Researcher: Which surface of the target, a profilin from Sordariales, does this nanobody cover?

Modeller: The site runs along a helix, through the loop that follows it and onto a strand. All structures and effects here are computational predictions, and none has been confirmed by experiment.

Researcher: The target sequence is: MAYAKSFSARYADEKTILDQLNKIFPMSTGVAIIYQRGRFICSTPRELTREESSAIKAAIKANHYDDDGL

The starting nanobody is: QVQLVESGGGLVQAGGSLRLSCAASGRTSSTTAMGWFRQAPGKEREFVAVVLLSTGSTDYAHSVKGRFTISRDNAKNTVYLQMNSLKPEDTAVYYCAVKAFLRGVLNWFYWGQGTQVTVSS

Co-folded model of the target and the binder:
Amino acid sequence: MAYAKSFSARYADEKTILDQLNKIFPMSTGVAIIYQRGRFICSTPRELTREESSAIKAAIKANHYDDDGL
Amino acid sequence: QVQLVESGGGLVQAGGSLRLSCAASGRTSSTTAMGWFRQAPGKEREFVAVVLLSTGSTDYAHSVKGRFTISRDNAKNTVYLQMNSLKPEDTAVYYCAVKAFLRGVLNWFYWGQGTQVTVSS
């Protein structure tokens, strides 16, 4: 069974999300990332926890802030 | 294509140690992790250990924590599994594997042929 969670691609690249998912699911065989209509849709073998989703959002925000040269 | 060659398997007494090596060759720009799996006769293949290439973070199956250590050579595409305090239950064919991100999928796409580890009591 696969679970889906999406994140805005506006301030994120695929690599940031990929690195986080690989950390969350180091053993998993069932992770996919699909770009659709300005969003990254992540397919995972279980539902992401609130903490895991927050970590992904925080990583996206940190990359955006760093890219702006703050 | 990635080619994986395992070595270091053999016969060892319970309580002994072995060190497995896996040399990766060939090309992929999308490798994300390297790891070890094992399969005992009549059982499904099971995860043993993983190292994430981006961070160096490691993880282990519960049954091997504290006894097995995965490591990677900084200069080479080589991963090691140090196996200490071996038990007869560790007897299996050990497979090296490479996790990659290909066509939107993050999966264990590349596997070695396996090396036999036999632990006698």

Numbering is sequential along each chain, with no antibody scheme. What happens with T32→Q in the nanobody's CDR1 and L106→Q in its CDR3?

Modeller: The starting design has no reliable placement on the target, so neither old residue has known partners. With the glutamines, predicted affinity is lower. The placement stays uncertain, leaving no contacts to explain the drop.

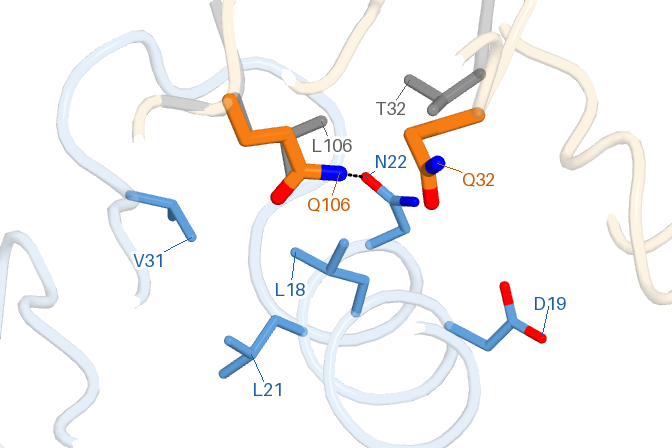
T32→Q and L106→Q are shown near target L18, N22 and V31, with old side chains gray, new ones orange and target residues blue. Only one of the repeated predictions is pictured each time, with dashes for its possible hydrogen bonds; only those that persist from model to model count as bonds in the text.

Researcher: And L106→V alone, on the starting design?

Modeller: That also lowers predicted affinity, with the pose still unresolved. Valine is hydrophobic but shorter than leucine, so reach may matter here, though no contact shows it.

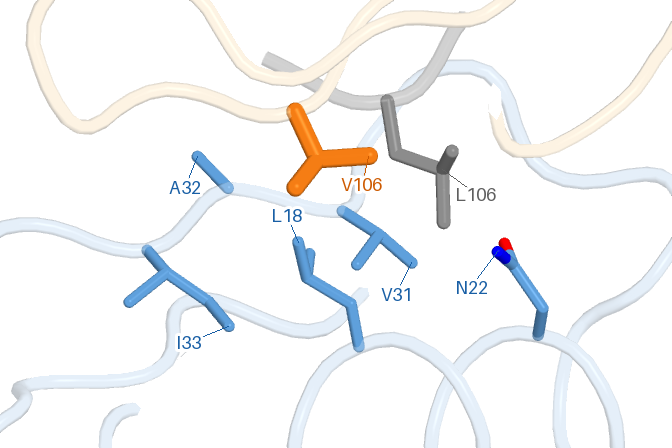
L106→V is shown with target L18, N22, V31 and I33.

Researcher: What about F101→M with L106→H, both in CDR3?

Modeller: Predicted affinity falls below that of the start. One substitution removes an aromatic ring and the other adds polarity, but without a dependable complex I cannot say which matters.

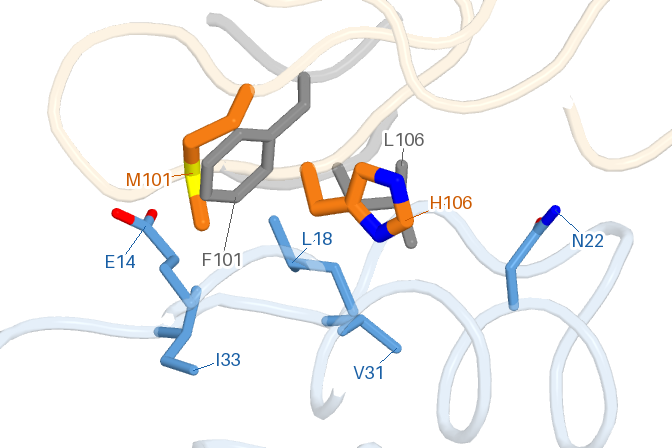
F101→M and L106→H appear with target E14, L18, V31 and I33.

Researcher: Suppose the start takes T32→N, L52→V in CDR2 and G104→M in CDR3.

Modeller: The result is lower predicted affinity and another uncertain pose. Replacing glycine restricts a loop's backbone, which could contribute, but the substitutions are not separated.

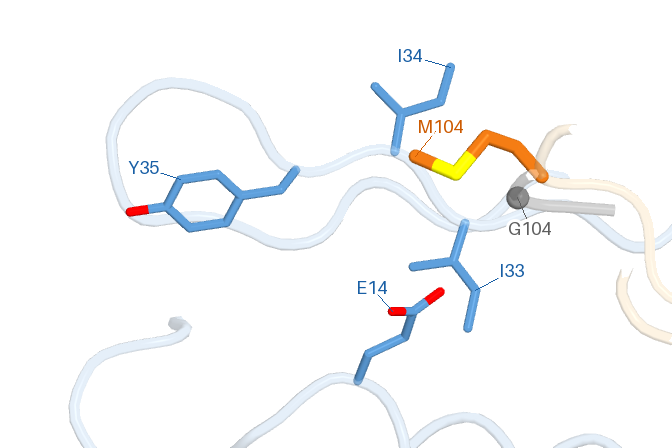
G104→M is drawn with target E14, I33, I34 and Y35.

Researcher: How do F101→L, V105→W and L106→Q fare together?

Modeller: This reworked CDR3 has lower predicted affinity than the start. Its position on the target is unclear, so contacts offer no explanation.

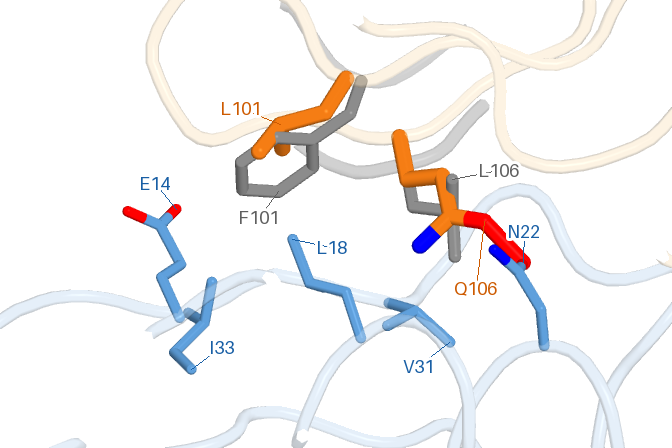
F101→L and L106→Q are shown beside target E14, L18, N22 and I33.

Researcher: And L52→A with the CDR3 substitutions F101→Y and N107→Q?

Modeller: Again the predicted affinity is lower and the docking unsettled. Tyrosine keeps the ring, but the accompanying changes prevent a judgment on it.

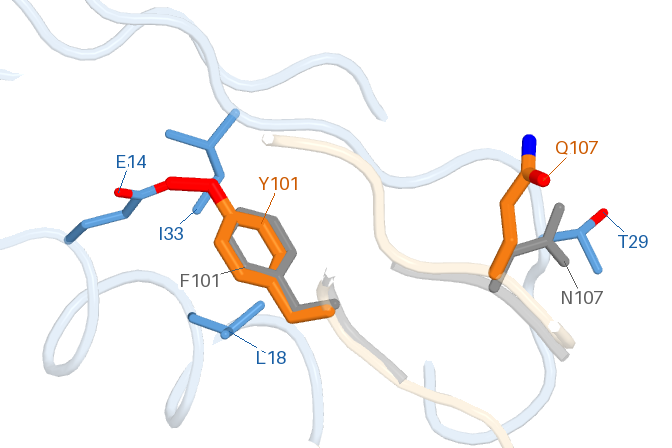
F101→Y and N107→Q appear with target E14, L18, T29 and I33.

Researcher: What does A33→N in CDR1 do alongside W108→L in CDR3?

Modeller: The pair lowers predicted affinity, so the start remains the best design so far. Leucine offers less surface than tryptophan, but there is no trustworthy pose to link that to the outcome.

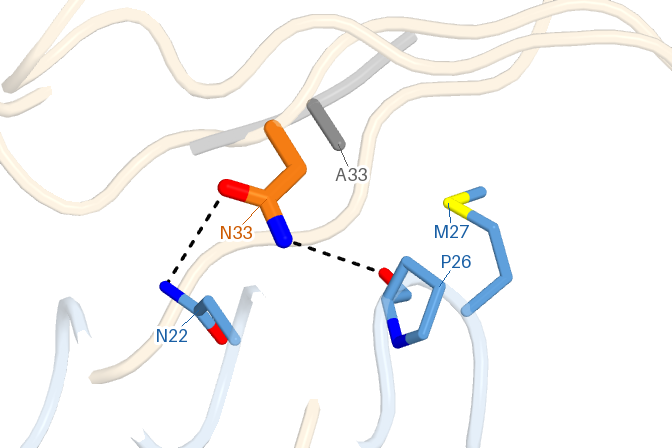
A33→N is shown near target N22, P26 and M27.

Researcher: Take T55→D and D59→E, both in CDR2.

Modeller: Neither old residue has assignable contacts. Predicted affinity is much higher, and the nanobody now has a well-defined placement. Its D55 lies against target K23 and forms a salt bridge, while E59 rests on target P26. Pairing opposite charges plausibly anchors CDR2, and glutamate's extra methylene may help it reach the proline, though their separate contributions are unknown. This becomes the best design so far.

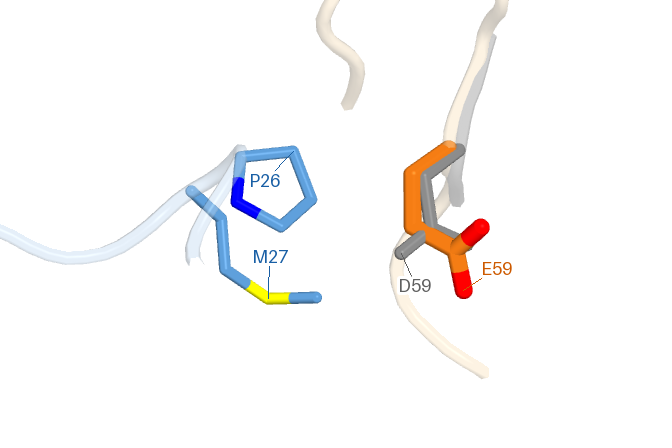
D59→E is drawn with target P26 and M27.

Researcher: On that design, CDR2's V50 sits against target P26. What about V50→W?

Modeller: Predicted affinity goes down. The tryptophan still meets P26 and also reaches target N22 and K23, so touching more of the target is no guarantee of improvement. The large ring may crowd a space that suits valine. V50 stays.

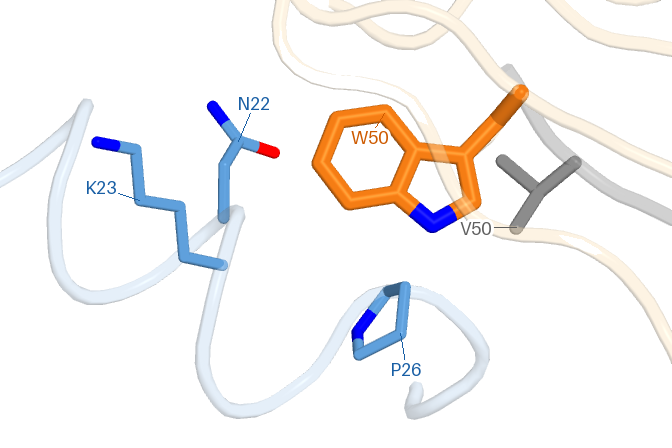
V50→W is shown with target N22, K23 and P26.

Researcher: The nanobody's V105 only grazes target V31 and A32. How does V105→I do?

Modeller: It raises predicted affinity and is carried forward. Isoleucine brushes the same residues just as lightly, so the contacts do not explain the gain. It might help CDR3 hold its shape beside the strand.

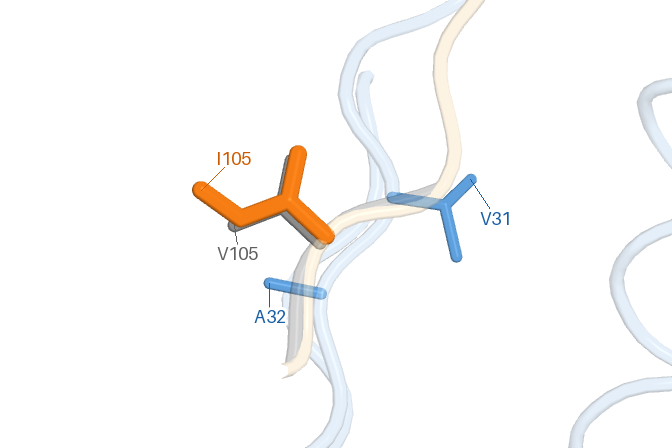
V105→I appears beside target V31 and A32.

Researcher: Now V50→H and I105→M, replacing the valine on target P26 and the isoleucine skimming V31 and A32?

Modeller: Predicted affinity is much lower than for the best design so far. Both new residues keep those partners, but the surroundings shift. Framework residues F37 and F47 gain contact with target M27 and P26, respectively, and the nanobody's S54 trades packing against target D19 for a hydrogen bond. Meanwhile, hydrogen bonds are lost from its T32 backbone to target N22 and from its K99 to the target F25 backbone. A ring at position 50 may again disturb the fit, although methionine could share responsibility. Neither is kept.

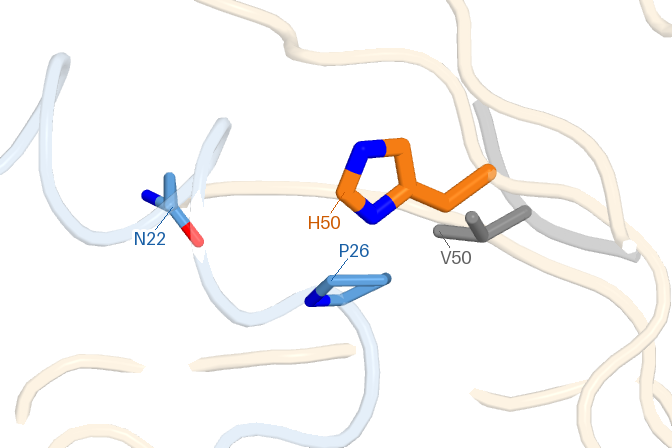
V50→H is drawn with target N22 and P26.

Researcher: What about A33→G, K99→R and N107→D? In CDR1, A33 lightly touches target N22. In CDR3, K99 hydrogen-bonds to N22 and the backbone of F25, P26 and S28, and N107 lies against T29.

Modeller: Together they give higher predicted affinity, making this the best design so far. R99 keeps lysine's hydrogen bonds and adds packing against target P26 and M27. D107 stays on T29, while G33 has no persistent partner. The nanobody's W108 gains packing on M27, its S54 stops packing on D19, and its T32 loses a hydrogen bond to N22 but retains the one from its backbone. Arginine's flat, donor-rich end may suit a loop with exposed carbonyls, but the gain belongs to the whole set.

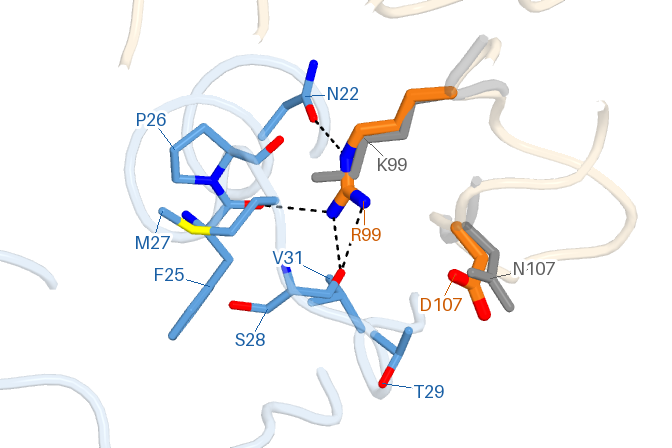
K99→R and N107→D are shown with target N22, the F25 to T29 loop and V31.

Researcher: The nanobody's L52 rests on target N22 and K23, and its F101 on E14, L18 and I33. What follows from L52→F with F101→L?

Modeller: A large fall in predicted affinity, and the design is set aside. The complex is no longer well defined, so new contacts cannot be assigned. Phenylalanine may be too bulky against the helix, or leucine may cover the L18 and I33 patch less well than a ring.

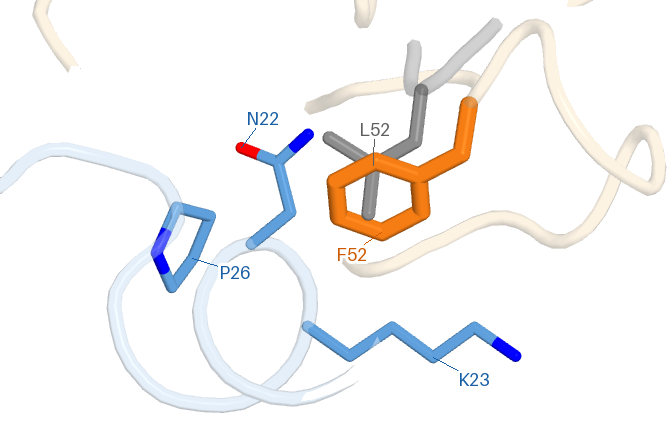
L52→F appears with target N22, K23 and P26.

Researcher: And R99→Q, F101→L and I105→V? Those replace the arginine bonded to target N22 and the loop, the ring on L18 and I33, and the light contact with V31 and A32.

Modeller: Here too predicted affinity is far lower, and the placement becomes unreliable. Glutamine is shorter and uncharged, so it probably cannot reproduce arginine's bonds. The design also gives up the ring and reverses an earlier gain, so the causes are entangled.

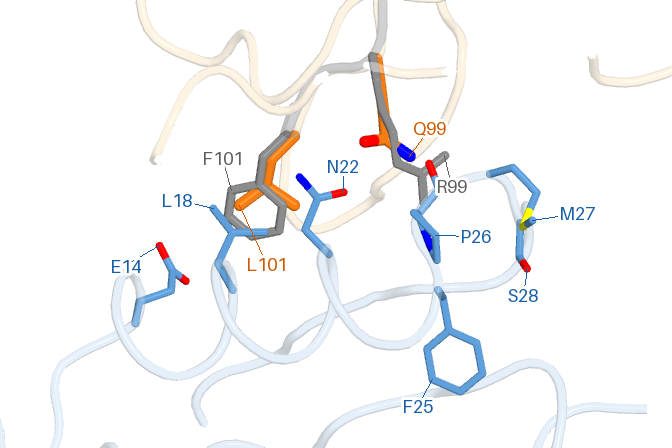
R99→Q and F101→L are overlaid on the earlier design's pose, near target L18, N22 and the F25 to S28 loop.

Researcher: Consider L52→D, R99→W and L106→F. L52 lies on target N22 and K23, and R99 bonds to N22 and the loop. L106 nestles against L18, N22 and V31, with a backbone-to-backbone hydrogen bond to V31.

Modeller: Predicted affinity drops steeply from the best design so far, and no dependable pose remains. Aspartate removes a hydrophobic contact, tryptophan lacks arginine's array of donors, and phenylalanine may not fit where leucine sits. Any of these could be responsible.

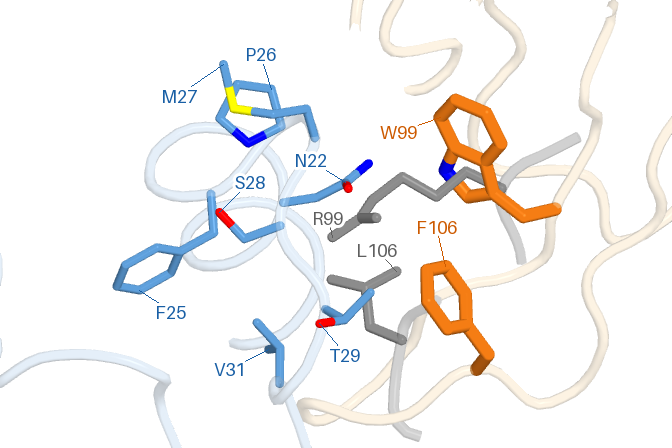
R99→W and L106→F are overlaid on the earlier design's pose, with target N22, P26, M27 and V31.

Researcher: CDR3's R103 has no lasting contact with the target. What does R103→S do?

Modeller: It leaves predicted affinity essentially unchanged. Serine finds no stable partner either, which suggests this side chain contributes little to the interface. R103 is retained.

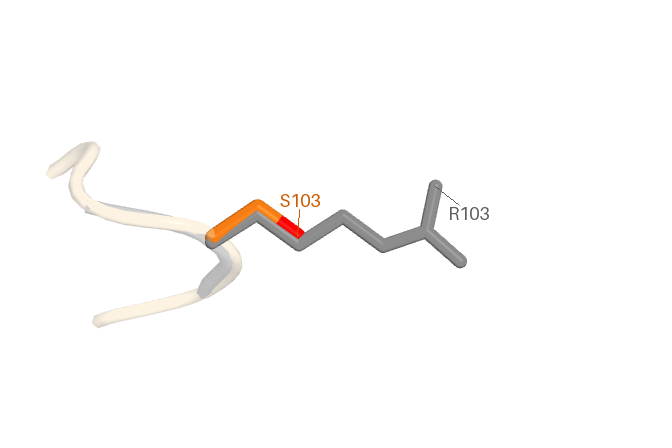
R103→S is shown with no target residue close enough to draw.

Researcher: How about T32→L, L52→I and L106→N? T32 bonds through its backbone to target N22, L52 touches N22 and K23, and L106 meets L18, N22 and V31.

Modeller: The predicted affinity is much lower, with the nanobody's placement once more in doubt. All these positions border target N22, so the changes may jointly upset the fit around it. Asparagine at 106 would also put a polar group against hydrophobic L18 and V31, though its effect is not isolated.

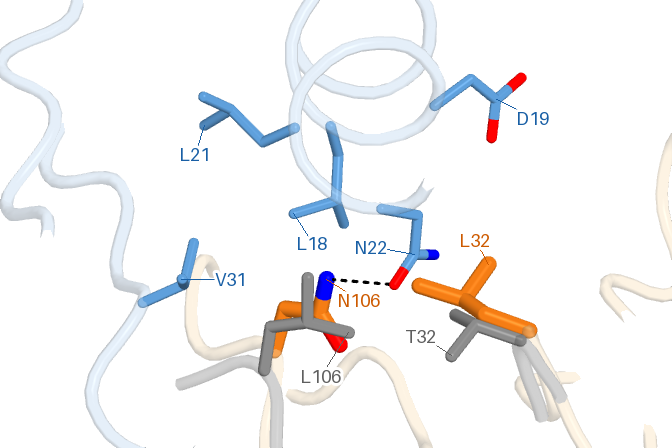
T32→L and L106→N are drawn with target L18, D19, L21, N22 and V31.

Researcher: Which design is best overall?

Modeller: The one carrying A33→G, T55→D, D59→E, K99→R, V105→I and N107→D. Its predicted affinity is much higher than the start's, and its modelled interface is well defined.

Its sequence is: QVQLVESGGGLVQAGGSLRLSCAASGRTSSTTGMGWFRQAPGKEREFVAVVLLSDGSTEYAHSVKGRFTISRDNAKNTVYLQMNSLKPEDTAVYYCAVRAFLRGILDWFYWGQGTQVTVSS

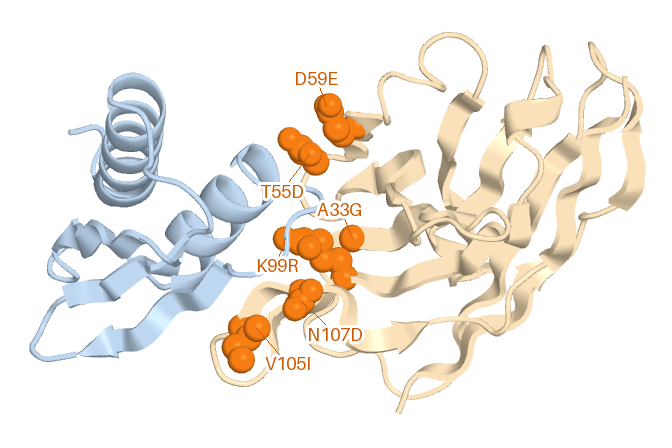
The final complex shows the target in pale blue, the nanobody in pale orange and side chains that differ from the start as orange spheres.

Researcher: So what does this target want from a binder?

Modeller: At the helix, the predictions favor acidic D55 opposite target K23, with L52 against N22 and K23 and the T32 backbone bonded to N22. At the loop, they favor a long, positive hydrogen-bond donor at 99, arginine in the best design, reaching N22 and the target backbone. Compact V50 and the longer E59 meet target P26, F47 and W108 cover M27, with W108 also bonding to its backbone, and D107 rests on T29.

Toward the strand, they favor aromatic F101 and aliphatic L106 on the hydrophobic patch of target L18, V31 and I33. The backbones of G104 and L106 pair with I33 and V31, and isoleucine is preferred to valine at 105. Position 103 accepts serine as readily as arginine.

The predictions argue against bulky rings at 50, shortening L106, and combinations that replace L52, R99, F101 or L106. Most of those positions change only alongside others, so their individual requirements remain inferences.